# Mutating a nanobody against a CpXC domain-containing protein

The target is a CpXC domain-containing protein from Acidobacteriota, possibly a single domain of it.

Target sequence: MALDERDFFISRNDTRSDRLTCPRCKRVNEYQMRWVVRTRKDRIPPGADERDRALFAKLRDYMIRVDDSVTCKTCGKKFDIPSQHSLVFLQT

Starting nanobody: QVQLQESGGGLVQPGGSLRLSCAASGTTSVLYELGWYRQAPGKERELVASILLFGSTKYAESVEGRFTISRDNVKNTLYLQMNSLKPEDTAMYYCRDEITDSWGQGTQVTVSS

This is the structural model for those sequences.
Amino acid sequence: MALDERDFFISRNDTRSDRLTCPRCKRVNEYQMRWVVRTRKDRIPPGADERDRALFAKLRDYMIRVDDSVTCKTCGKKFDIPSQHSLVFLQT
Amino acid sequence: QVQLQESGGGLVQPGGSLRLSCAASGTTSVLYELGWYRQAPGKERELVASILLFGSTKYAESVEGRFTISRDNVKNTLYLQMNSLKPEDTAMYYCRDEITDSWGQGTQVTVSS
């Protein structure tokens, strides 16, 4: 492929609130999470080869959570965030 | 917090092959955007290969055609197959999670007669 897959997207940083349960104290608190949001470009960038064009046609908008741990606001335990929802595809 | 551990390095003769592994652990690790980097003595750390969310790959010109990056999402493991190794490939090799900016500790590859 002639292009990097990330060249097909406009990327921006975003912050979103998430409610998480502390595994030690069981309290639910709200945390600010960093996300990278990727929106597919309207047109494929210059220099694309045939494999790049095939990939571009299949791409979807998405976001990925950057943070993977937090410190509990109640008890101070640092705990990992479940990665089950760290990738979210967005409606096109 | 994701933790990365490289393995598979060693001493090999020119023209030989090695397969590097990078195991991810910590959270329920899901490896989305990943790279192999290397650093030779006295040189800057450089990108060797990357694999991204939709499976596209990119290679440094110096390794294209000889190295292959791959990912096993079931094992949460990144691989680098290195064929036709040259003395110039001698370096410490690192895996990186591009999303979290997390690095492994490295595995040494030495290509010598």

The target's site combines charged residues, including E5, R6, R38, D68 and D80, with hydrophobic and aromatic ones, including F9, L59, Y62, I64, V66, L87 and F89. Numbering runs sequentially along each chain, without an antibody scheme.

All structures and changes in binding here come from computation, not experiment. Each mutant is compared with the baseline, the best design so far.

## Y32N/L53Y/S56D

What happens when the nanobody takes Y32N in CDR1 with L53Y/S56D in CDR2?

Prediction: Predicted affinity is far lower. In the baseline, Y32 lies against target I64, S86 and L87, L53 against target Y62 and L87, and S56 hydrogen-bonds to target E5. Aspartate might repel E5, but the mutant cannot be placed reliably, and no single mutation can be blamed.

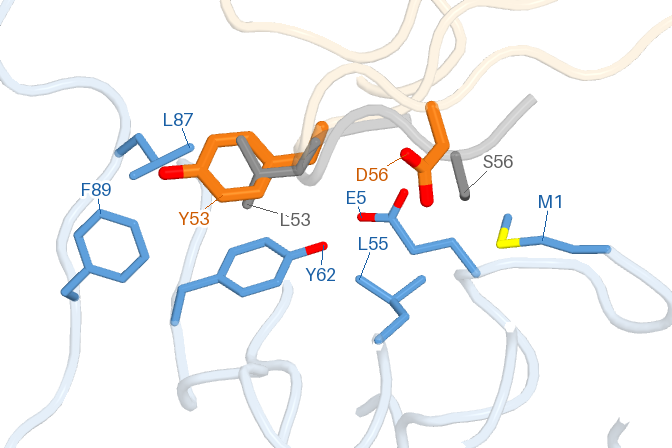
S56D and L53Y near target E5, Y62 and L87, with old side chains gray, new ones orange and target residues blue. These views use one predicted model apiece and draw its polar contacts as dashes; the text follows the consensus of the predictions, so the two can differ.

## E33S

How does the CDR1 mutation E33S fare?

Prediction: It is expected to reduce affinity. Binder E33 forms salt bridges with target R6 and R38 and a hydrogen bond with Y62, whereas serine hardly reaches R38. Binder Y32 also loses target S86. Binder S50 and E98 pick up R6, apparently without making up the loss.

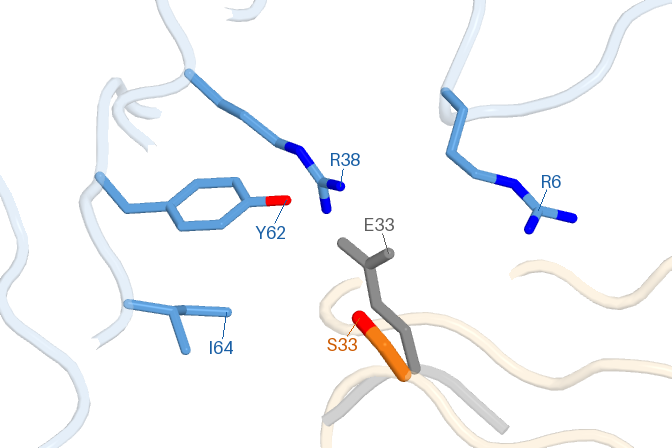
E33S beside target R6, R38, Y62 and I64.

## L52K

What does L52K, a positive charge in CDR2, do?

Prediction: The mutant is a far poorer predicted binder. Binder L52 rests against target E5 and R6. Lysine may be repelled by the arginine, though there is no dependable model of this complex to support the idea.

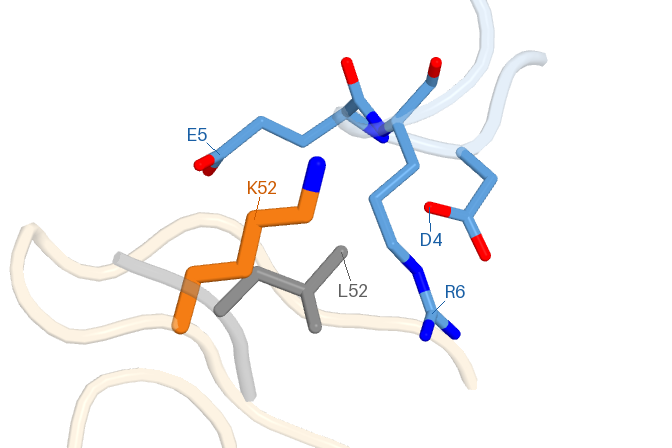
L52K, overlaid on the baseline's pose, with target D4, E5 and R6.

## G55N

Does G55N in CDR2 make a difference?

Prediction: Predicted affinity is higher, and G55N joins the baseline. Glycine and asparagine both only graze target E5, so the contacts do not explain the gain.

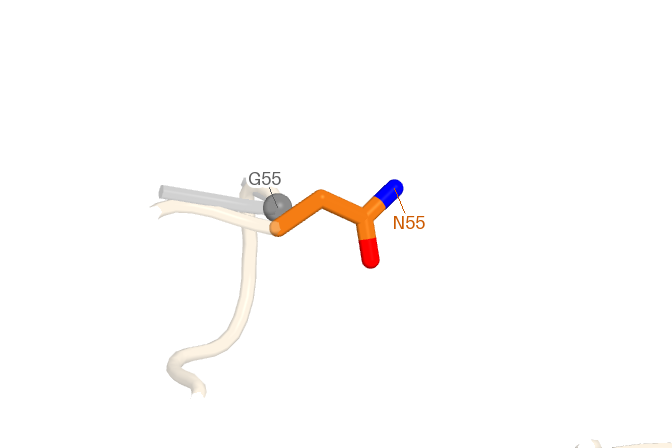
G55N, with no target residue near enough to draw.

## T28S

What follows when T28S removes a methyl group from CDR1?

Prediction: Predicted affinity is about the same, so T28 stays. Threonine hydrogen-bonds to the backbone of target D68, while serine makes a backbone hydrogen bond with target S83, plausibly an even trade.

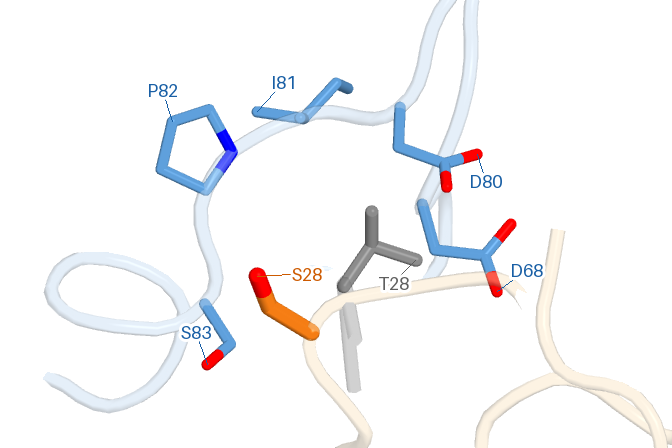
T28S near target D68, P82 and S83.

## T28D

And if T28D puts an acid there?

Prediction: The mutant is expected to bind about as well, and T28 again stays. Aspartate exchanges the bond to target D68 for contact with P82 and S83, including a backbone hydrogen bond to S83. This position seems to accommodate various small polar residues.

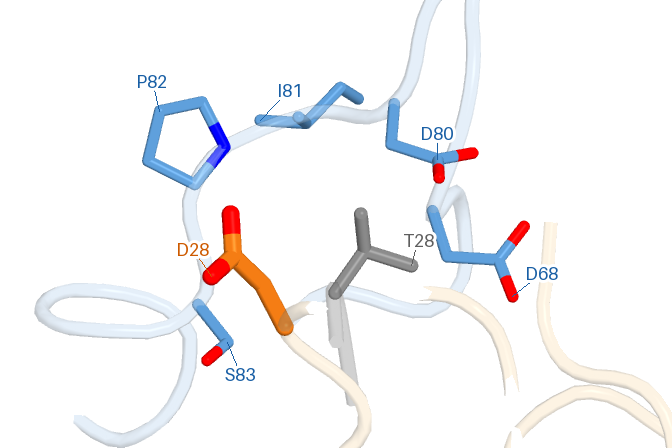
T28D near target D68, P82 and S83.

## F54S

How does F54S, from aromatic to small and polar, affect CDR2?

Prediction: The mutant is expected to be a weaker binder. Binder F54 nestles among target E5, F9, L59, Y62 and F89. Serine hydrogen-bonds to E5 but gives up the hydrophobic contacts, the likely cost. Binder L53 also loses its backbone bond to E5.

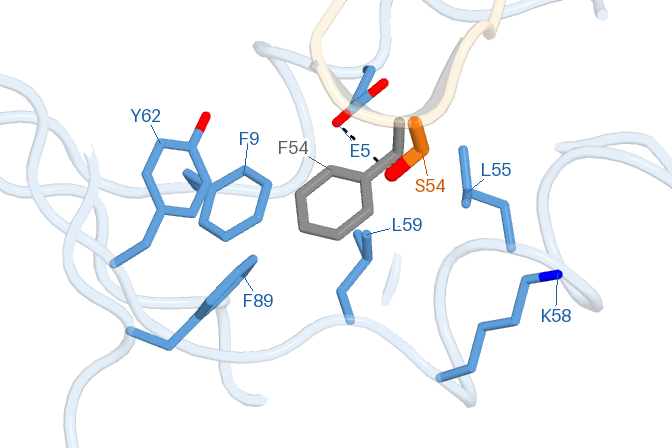
F54S among target E5, F9, L59, Y62 and F89.

## L52V

What comes of shortening binder L52 with L52V?

Prediction: This is expected to reduce affinity greatly. Valine touches target E5 and R6 just as leucine does, and binder S56 even gains a backbone bond to E5, so the contacts leave the drop unexplained. Branching close to the backbone may suit this position poorly.

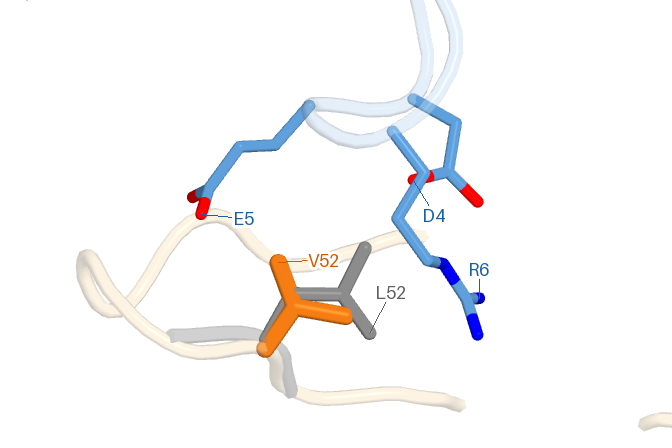
L52V beside target D4, E5 and R6.

## S56G

What if S56G removes a CDR2 side chain altogether?

Prediction: The mutant is a better predicted binder, and S56G is carried forward. Serine's hydrogen bond to target E5 gives way to a backbone one. Binder F54 gains contact with target R60, although binder E33 loses its salt bridge to R6. Glycine's flexibility may let the loop settle more comfortably.

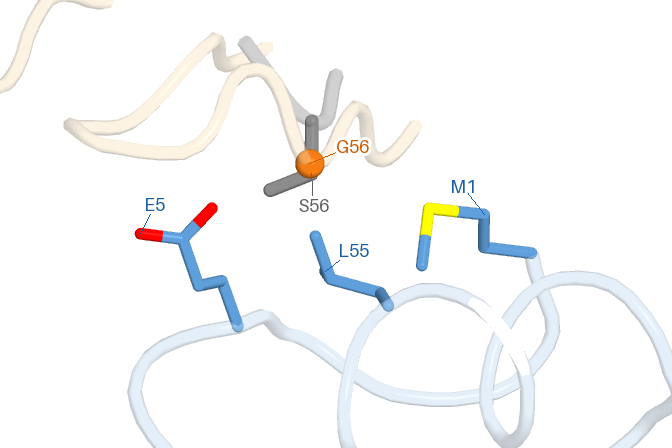
S56G near target M1, E5 and L55.

## F54L

How does the aliphatic side chain of F54L compare with the ring?

Prediction: Predicted affinity is much lower. Leucine keeps the contact and backbone bond with target E5 but loses F9, L59, R60, Y62 and F89. Taken with F54S, this suggests that hydrophobicity alone is insufficient and that the pocket favors the ring's reach and flat shape.

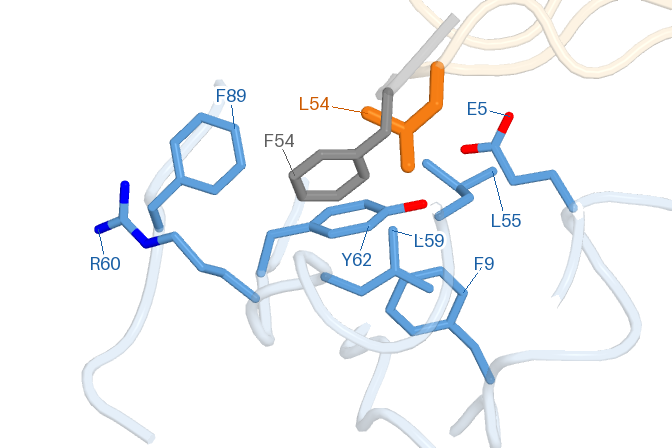
F54L among target F9, L59, R60, Y62 and F89.

## S29H/L52F/F54E

What is the combined effect of S29H/L52F/F54E?

Prediction: The mutant is expected to be a much weaker binder. Binder residue 29 still only brushes target S83, and F52 adds contact with target D4. Binder E54 forms a salt bridge with target R60 but loses F9, Y62 and F89. Losing those aromatic partners fits the other F54 mutants, though the mutations are not separated here.

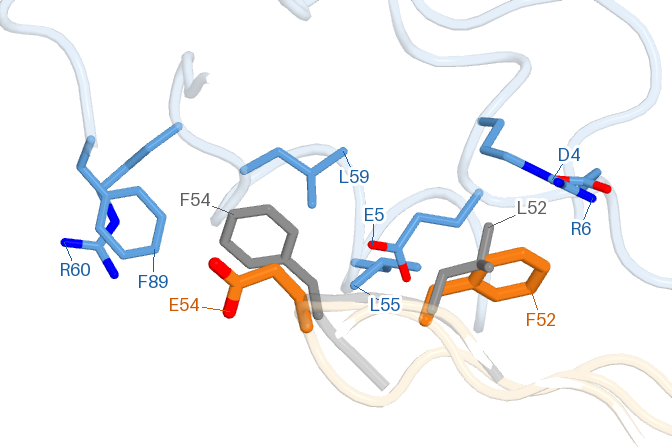
F54E and L52F with target D4, E5, R6, L59 and R60.

## T27F

Does T27F, a ring in CDR1, change anything?

Prediction: Predicted affinity is essentially unchanged, and T27 remains. Phenylalanine keeps threonine's contact with target D80 and extends to P82, so an added contact need not bring a benefit.

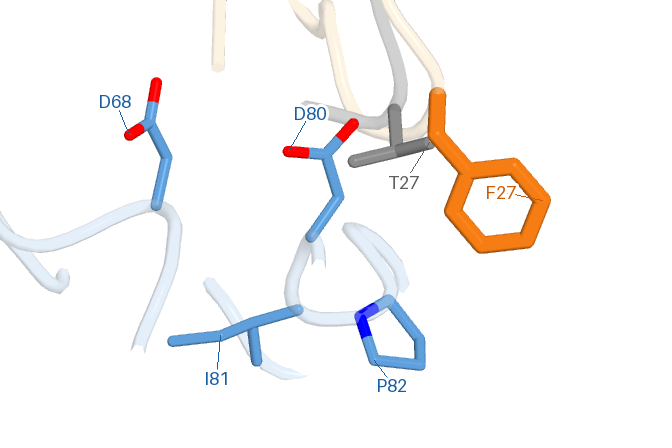
T27F beside target D80 and P82.

## E33Y

How does the nanobody respond when E33Y swaps an acid for a polar ring?

Prediction: It is a poorer predicted binder. Tyrosine hydrogen-bonds to target R38 and Y62 and leans on I64, but the R38 salt bridge disappears, and binder Y32 loses target S86. E33S shares these losses, suggesting that the negative charge matters.

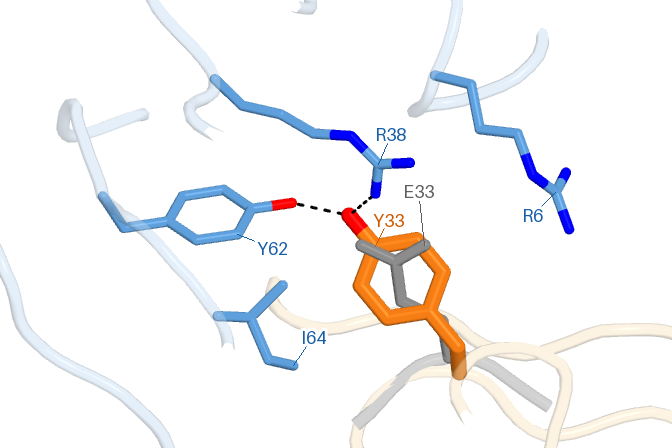
E33Y beside target R38, Y62 and I64.

## L52G/K58W/I99V

What results from L52G/K58W in CDR2 with I99V in CDR3?

Prediction: Together they are expected to enhance affinity, and all enter the baseline. Binder W58 keeps lysine's hydrogen bond to the backbone of target A2 and also lies along A2, L3 and D4. Binder G52 gives up most of leucine's contact with target E5 and R6, while V99, like isoleucine, meets target I64 and V66.

Elsewhere, binder S50 gains a hydrogen bond to target D4, and binder E33 settles against target R38 and I64. Tryptophan's broad surface may help, and glycine may make room, but neither is tested alone.

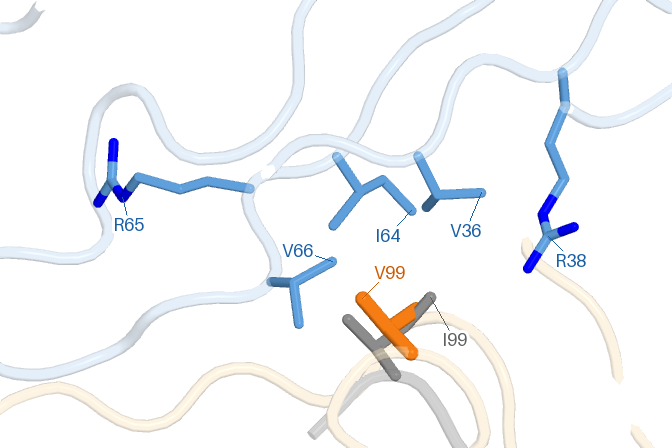
I99V near target V36, I64 and V66.

## G56Y

What happens when G56Y places a large side chain in CDR2?

Prediction: Predicted affinity is lower. Tyrosine retains the backbone bond to target E5, touches F8, R51 and L55, and hydrogen-bonds to R51 and D52. These additions do not account for the decline; perhaps glycine's backbone freedom is worth more.

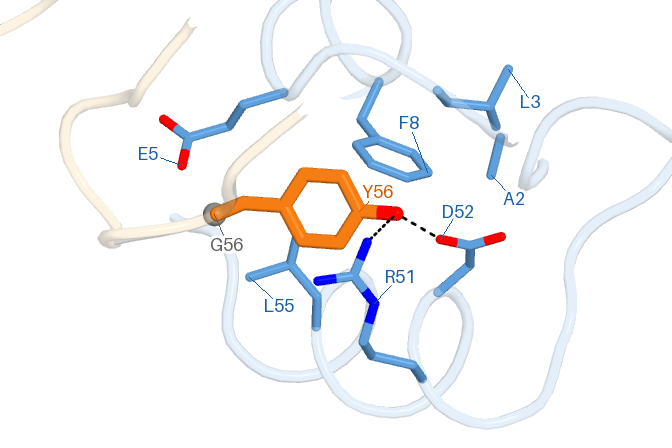
G56Y among target E5, F8, R51, D52 and L55.

## Y32S

What does removing a CDR1 ring with Y32S do?

Prediction: The mutant is a comparable predicted binder, so Y32 is kept. Serine loses target S86 and L87 and scarcely reaches I64. Binder V30 takes up contact with S86 and L87, which may compensate.

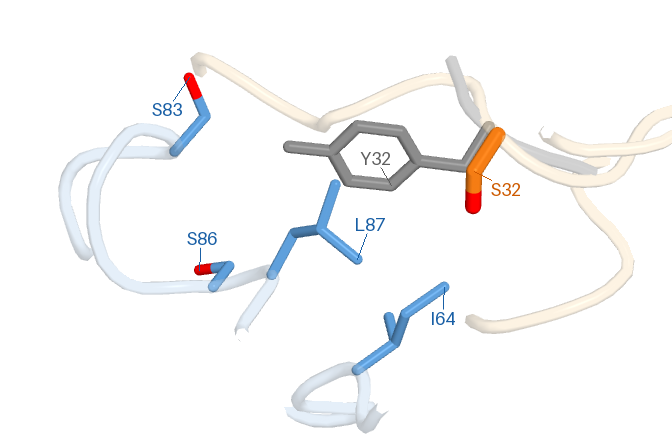
Y32S near target I64, S86 and L87.

## What the target wants

The best design carries L52G/G55N/S56G/K58W/I99V. Its predicted affinity is far higher than the starting nanobody's, and its interface is modelled with confidence.

Final nanobody: QVQLQESGGGLVQPGGSLRLSCAASGTTSVLYELGWYRQAPGKERELVASIGLFNGTWYAESVEGRFTISRDNVKNTLYLQMNSLKPEDTAMYYCRDEVTDSWGQGTQVTVSS

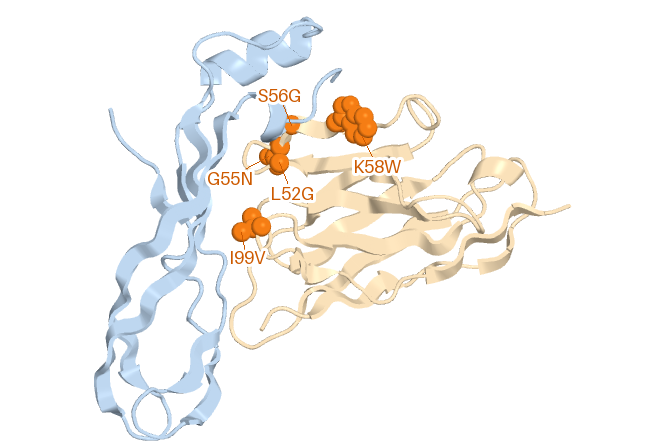
The final complex, with the target pale blue, the binder pale orange and side chains that differ from the start as orange spheres.

The predictions favor phenylalanine at binder position 54, against target F9, L59, Y62 and F89, and glutamate at 33, paired with target R38 and Y62. Backbone hydrogen bonds tie binder residues 53, 54 and 56 to target E5, with asparagine preferred at 55 and glycine at 56. Binder L53 and V99 cover hydrophobic strand residues, and W58 covers the target's N-terminus, although G52, W58 and V99 are supported only as a set.

Binder positions 27, 28 and 32 tolerate the single mutations tried. The predictions disfavor losing the ring at 54 or the charge at 33, placing lysine or valine at 52, and putting tyrosine at 56.